# Design review: a nanobody against Sulfolobales thioredoxin

The target was thioredoxin from Sulfolobales.

Target sequence: MKAKKLILVTSESHPSHKAFLKVTEDLSKELNIEKEIKIEDYSFLTDYGEKDDFGMPFLPQLLIQTEDGKIIPVLTQMPFNQKLQPDPEKGKEEALNKIKNIT

Starting nanobody, numbered sequentially along the chain: EVKLVESGGGLVQPGGSLRLSCAASGFSIRRFQLAWYRQTPGKQRDLVADITSGGVTTYGDSVKGRFTISRDNTKNTVYLQMNSLKPEDTAVYYCTAVDFMESPSGEYEVSWGQGTQVTVSS

Predicted starting complex, target first:
Amino acid sequence: MKAKKLILVTSESHPSHKAFLKVTEDLSKELNIEKEIKIEDYSFLTDYGEKDDFGMPFLPQLLIQTEDGKIIPVLTQMPFNQKLQPDPEKGKEEALNKIKNIT
Amino acid sequence: EVKLVESGGGLVQPGGSLRLSCAASGFSIRRFQLAWYRQTPGKQRDLVADITSGGVTTYGDSVKGRFTISRDNTKNTVYLQMNSLKPEDTAVYYCTAVDFMESPSGEYEVSWGQGTQVTVSS
């Protein structure tokens, strides 16, 4: 099963927004697939996103759409480095691992 | 109440092994990055190992190849397997959980356990 498209659901005001954009851009280039950015699309996350412990949608989330049309979250929590800053390189590695397990 | 409780420390001879456990209560570890730090008297806490929610691991240089961090989300527990222990590994070991998503001001909350003593006698 191949990844067809990356879908990032995010908010420009969220502290992790820039790190998620970086991961999304880097994955789009590495996998040679298109990306789509959705701003504050909670309806999409209700349908396809990971939920928090209270059953509520949250953002940012990076998802893939597979060639057979499934939409699956691949990064929902941005890792951080020893200095407690966002770490998009670890985030990319986590997302790639999840994509590999799906495909 | 969010709580992290370390266990498994003790006295061990050089070359020995220990397995540390950190049981979390009051929250699910599933979406958190978890870590082990250690501290010797008079020094800052040093990163020993961390593990992301997706299982990506990072190790401090002095422990790489000897220590293994792991997580069991169903038991709400993080582990540190310590092999080939050296006197330099003597320290108080702390587990942490870091919450990045909860602050509008961009501040992180870090939860720390109470620590467990590991002593490697030469």

All structures and outcomes described here are computed predictions, and none has been verified by measurement.

## The CDR loops across the binding site

In the R30→Y + R31→I + V98→Y + G106→Y mutant, the predicted bond with the target was far weaker than in the starting design. Binder R30 had formed salt bridges with target E50 and D53, and R31 had rested against target D52 and F58. In CDR3, V98 had packed against target F80 and L84, while G106 only grazed target P15. The mutant could not be placed reliably. Removing two positive charges beside an acidic loop was a plausible cause, though the bulky CDR3 tyrosines may have contributed. The starting sequence remained the working design.

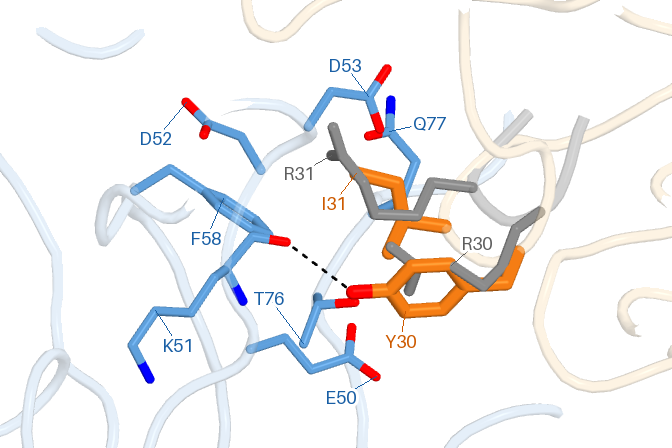
Binder R31→I and R30→Y beside target E50, D52, D53 and F58, with old side chains in gray, new ones in orange and target residues in blue. Throughout, dashed lines are the polar contacts of just the one model drawn; the discussion ignores those that don't recur across predictions.

When D50→Q + S53→L + V98→I + F100→Q was applied, binding was predicted to weaken greatly. In CDR2, D50 had paired with target K90, and S53 had hydrogen-bonded to target E94. In CDR3, V98 had met target F80 and L84, and F100 had lain against target P15 and P86. No dependable pose emerged, and the loss of a charge, a hydroxyl or an aromatic ring could each have mattered.

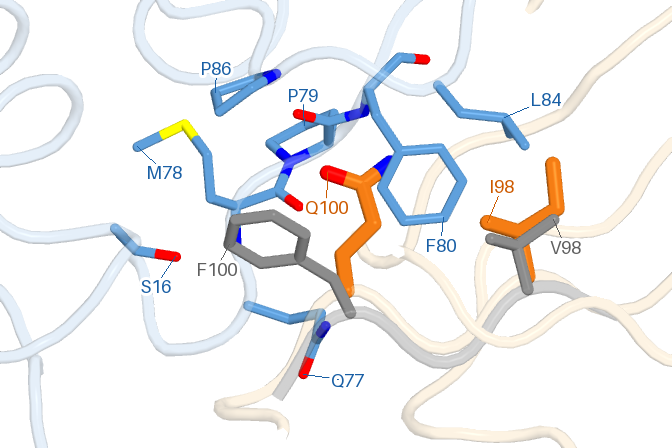
Binder F100→Q and V98→I, laid onto the earlier design's pose, near target M78, F80, L84 and P86.

Against the target, the S28→R + Q33→V + S53→Y + M101→V form performed far worse than the working design in the prediction. Binder S28 had no steady partner, but Q33, also in CDR1, had packed against target F80 and hydrogen-bonded to its backbone. Binder S53 had engaged target E94, and binder M101 had touched target Q77. The new geometry was uncertain, but a valine side chain cannot replace glutamine's hydrogen bond, and tyrosine may have been too large at 53.

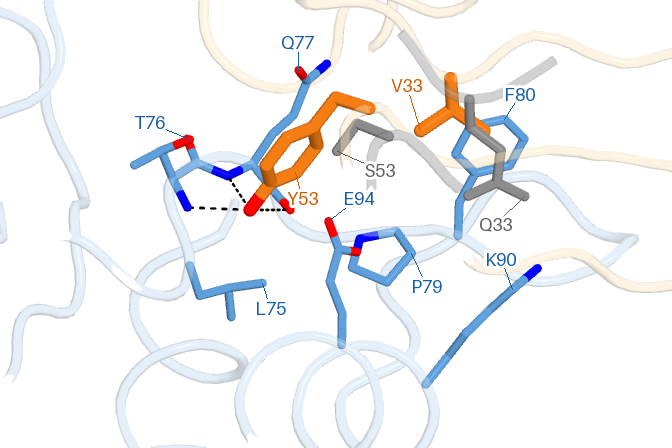
Binder S53→Y and Q33→V with target Q77, P79, F80 and E94.

The binder was modified through S28→Y + G54→E + F100→V + Y108→A, and its computed affinity fell sharply. The backbone of binder G54 had hydrogen-bonded to target E94, so glutamate there may have brought like charges together. The CDR3 mutations removed rings that had covered target P15, P86 and L84. Without a trustworthy pose, these effects could not be separated.

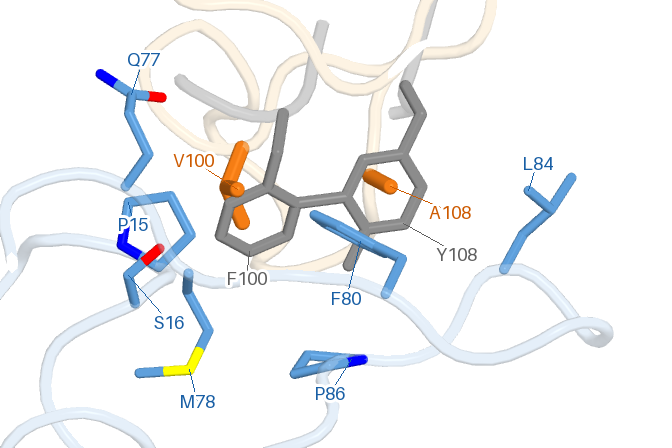
Binder F100→V and Y108→A with target P15, F80, L84 and P86.

## Target Q77 and the acidic loop

The M101→S mutant was expected to show binding on par with the working design. In CDR3, methionine had packed against target Q77, whereas serine only brushed target H14. The methionine contact therefore seemed to add little in this setting. The working design stayed unchanged.

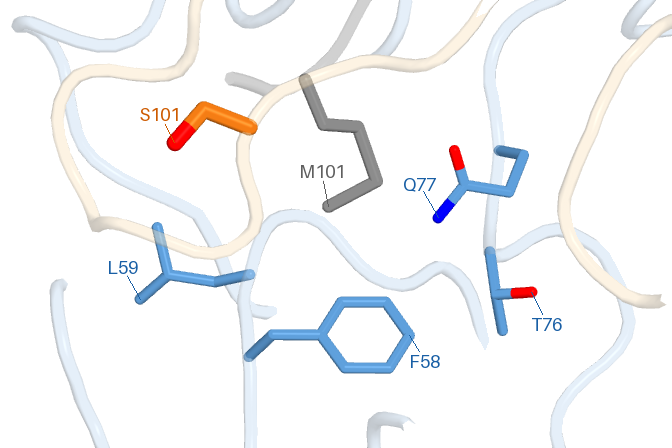
Binder M101→S near target F58, L59, T76 and Q77.

In the R31→Y mutant, the modelled bond with the target was weaker than in the working design. This CDR1 arginine had lain against target D52 and F58, and the tyrosine version had no reliable placement. Tyrosine can offer packing but no positive charge, which suggested that arginine's charge or flexibility suited the acidic loop.

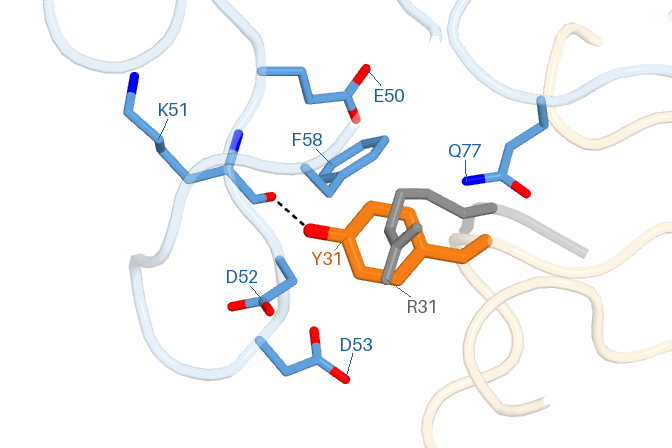
Binder R31→Y beside target E50, D52, D53 and F58.

## CDR2 and the target helix around E94

When V56→T was applied, predicted binding persisted about unchanged. Binder V56 had packed against target E93 and E94. Threonine, similar in shape but bearing a hydroxyl, leaned on target K90 and hydrogen-bonded to E94, while framework Y37 gained a hydrogen bond to the backbone of target Q82. The new bonds may only have repaid the cost of taking polar groups out of water. The mutation was not kept.

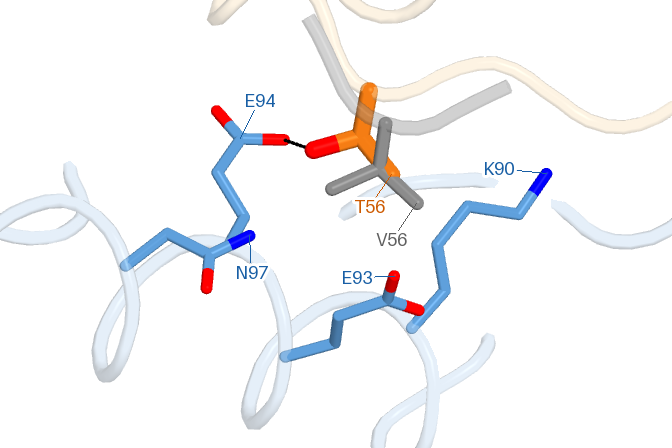
Binder V56→T with target K90, E93, E94 and N97.

Against the target, the G54→N form was predicted to perform worse than the working design. Glycine had bonded to target E94 through its backbone, and the mutant's pose was unresolved. Glycine permits tight turns and close approach, so adding a side chain may have disturbed this part of CDR2.

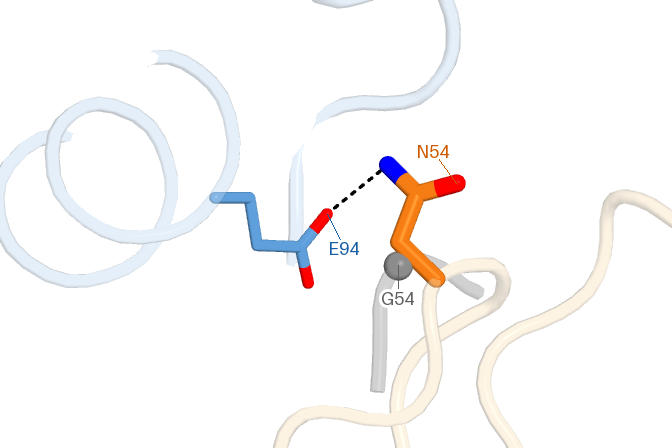
Binder G54→N beside target E94.

## CDR3 and the surrounding loops

The binder was altered through S53→T + F100→T + M101→L + G106→T, and its predicted affinity rose greatly. Binder T53 kept the hydrogen bond to target E94. Binder T100 exchanged the ring's contacts with target P15 and P86 for a hydrogen bond to Q77 and packing against F80. Binder L101 reached target F58 as well as Q77, while binder T106 had no steady contact.

Elsewhere, binder E102 gained a hydrogen bond to target S16, and binder R31 left target F58 and bonded to the backbone of K51. The benefit may have come from this wider rearrangement, and no single mutation could be credited. All four were carried into the new working design.

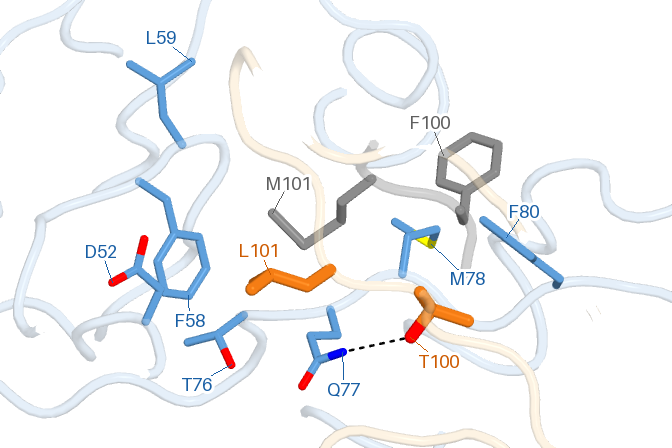
Binder F100→T and M101→L with target F58, Q77, M78 and F80.

The S28→T + R31→G + T100→W + E102→G mutant was expected to show far weaker binding than this working design. Binder R31 had by now formed salt bridges with target E50 and D53, plus hydrogen bonds to K51 and Q77. Binder E102 had held both the side chain and backbone of target S16. No convincing pose was found. The glycines removed both side chains and may have loosened the loops, while tryptophan may have fitted poorly where threonine had met target Q77 and F80.

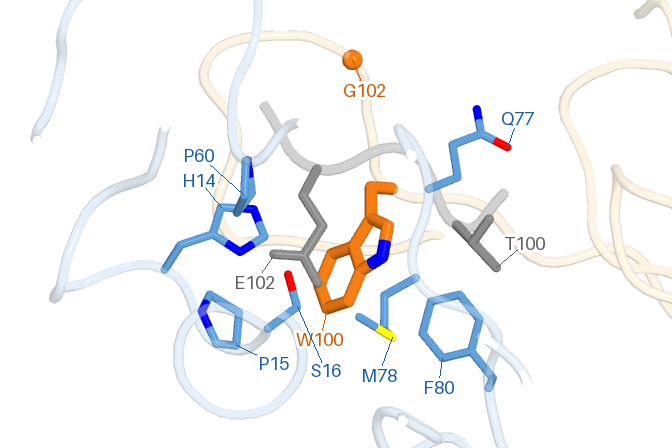
Binder T100→W and E102→G with target H14, S16, Q77 and F80.

In the R31→G + T100→Y + E102→G + V110→L mutant, the computed bond was far weaker than in the working design. The same two charged side chains were lost, another ring replaced binder T100, and binder V110, which had touched target L84, was enlarged. Placement was again uncertain. The shared glycines were reasonable suspects, though neither was tested alone.

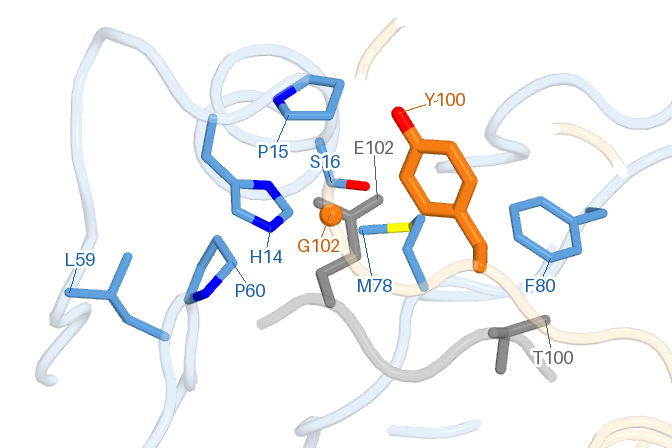
Binder E102→G and T100→Y with target H14, P15, S16 and F80.

When R31→Y + D50→Y + G54→A + D99→H was applied, the hold on the target was predicted to weaken greatly. Binder D99 had only skimmed target Q77 and F80. Although the new contacts could not be established, likelier causes were the lost salt bridges, from binder R31 to the acidic loop and binder D50 to target K90, and the methyl group added near target E94.

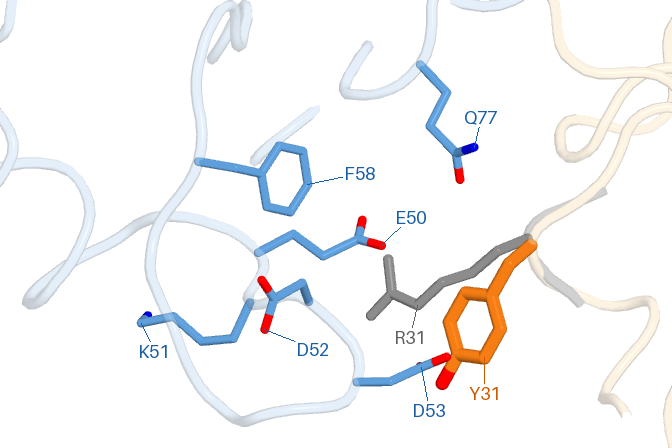
Binder R31→Y, laid onto the earlier design's pose, near target E50, D52, D53 and F58.

## Target F80 and its neighbours

Against the target, the T100→F form performed far worse than the working design in the prediction. Phenylalanine kept the packing against target F80 but lost threonine's hydrogen bond to Q77. Binder L101 also left target F58, and binder E102 lost its bond to target S16, although binder T52 gained contact with target K90. In this sequence, the ring seemed to unsettle its CDR3 neighbours.

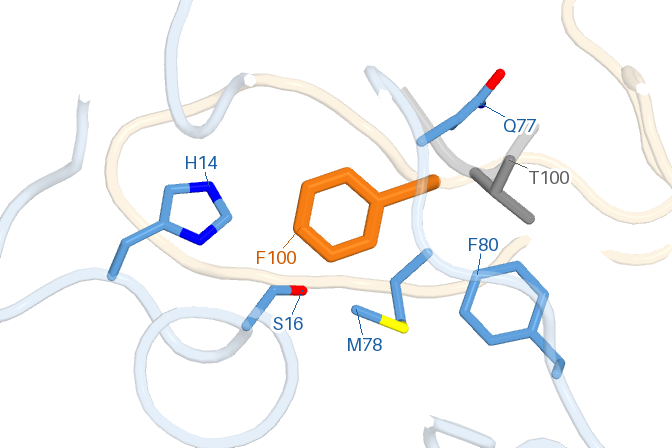
Binder T100→F with target S16, Q77, M78 and F80.

The binder was modified through R31→K + T53→V + V98→T + E102→R, and its modelled affinity fell. Binder K31 kept the salt bridge to target D53 and the backbone bond to Q77, but lost E50 and K51. Binder V53, lacking a hydroxyl, gave up target E94 and rested against Q77. Binder T98 still met target F80, while binder R102 lost the bonds to target S16 and scarcely reached F80. The thinner polar network probably explained the decline.

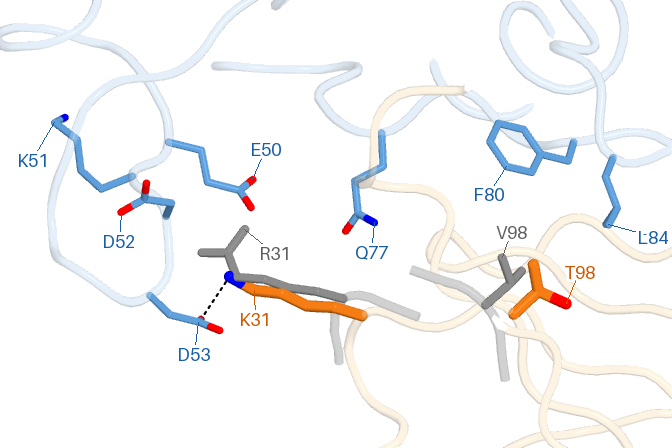
Binder R31→K and V98→T with target E50, D53, F80 and L84.

The D99→R + T100→F + T106→G + Y108→K mutant was expected to show far stronger binding than the working design. Where threonine had met only target Q77 and F80, binder F100 nestled among target H14, P15, S16, M78, F80 and P86, and its backbone bonded to Q77. Binder K108 kept tyrosine's contact with target F80 and added a hydrogen bond to the backbone of L84. Binder R99 and G106 made only glancing contacts.

Binder Y37, T52 and E102 gained contacts with target Q82, K90 and F58, respectively. Binder R31 lost its backbone bond to target Q77, and binder L101 withdrew from target F58 and Q77. Since T100→F alone had been harmful, the accompanying mutations presumably let the loop seat the ring more deeply. This mutant became the working design.

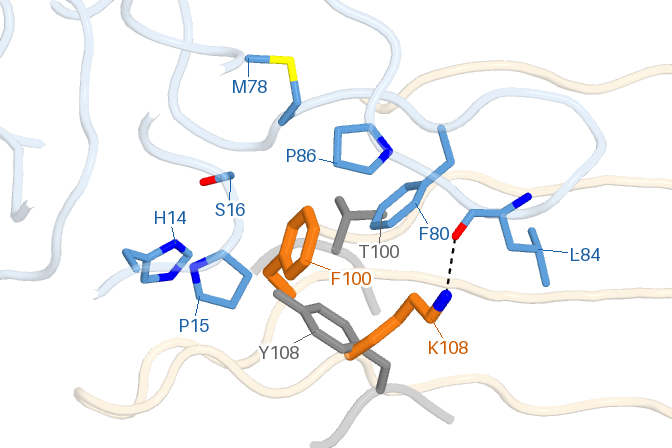
Binder T100→F and Y108→K with target H14, P15, M78, F80, L84 and P86.

In the L101→S mutant, the predicted bond with the target was stronger than in the working design. Leucine and serine both merely grazed target H14, so their own contacts did not explain the gain. Binder E102, however, acquired a hydrogen bond to target Q77. With little left for leucine to pack against, a small polar residue may have suited this loop better, although serine had made no clear difference in the starting loop. The mutation was kept.

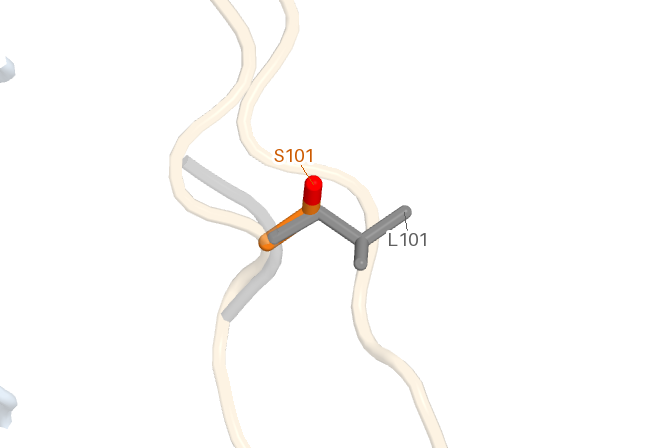
Binder L101→S, with no target residue close enough to be drawn.

## The whole interface

The best design carried S53→T + D99→R + M101→S + Y108→K relative to the start, and was predicted to bind far better than it.

Final sequence: EVKLVESGGGLVQPGGSLRLSCAASGFSIRRFQLAWYRQTPGKQRDLVADITTGGVTTYGDSVKGRFTISRDNTKNTVYLQMNSLKPEDTAVYYCTAVRFSESPSGEKEVSWGQGTQVTVSS

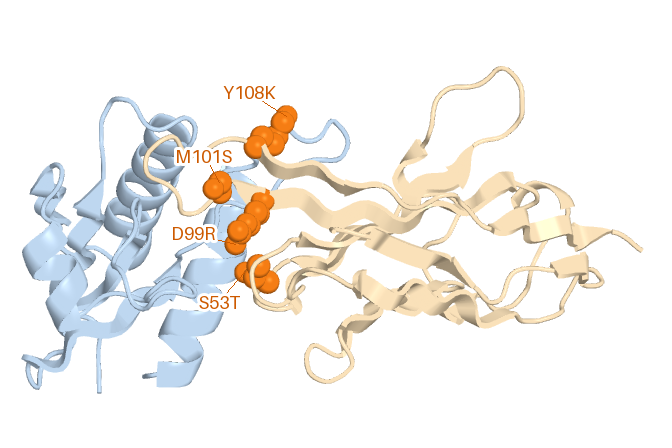
The final complex, with the target in pale blue, the binder in pale orange and side chains that differ from the start as orange spheres.

In CDR3, the predictions favored phenylalanine at 100, seated among target P15, M78, F80 and P86. It surpassed threonine only in the company of binder R99, G106 and K108, so these are best kept together. Around it, the preferred design had a compact hydrophobic V98 against target F80 and L84, a small polar S101, and E102 hydrogen-bonding to target Q77.

Along the target helix, the predictions favored an acidic binder D50 opposite target K90, with small hydroxyl side chains at 52 and 53 and glycine at 54 all bonding to target E94. Position 56 accepted valine or threonine. In CDR1, they favored arginine at 31 facing the acidic loop and glutamine at 33 on the backbone of target F80, while framework Y37 and L47 met target Q82.

Single mutations argued against tyrosine at 31 and asparagine at 54. Combined mutations argued, less specifically, against removing the charges at 31, 50 or 102 and against hydrophobic or bulky side chains at 53.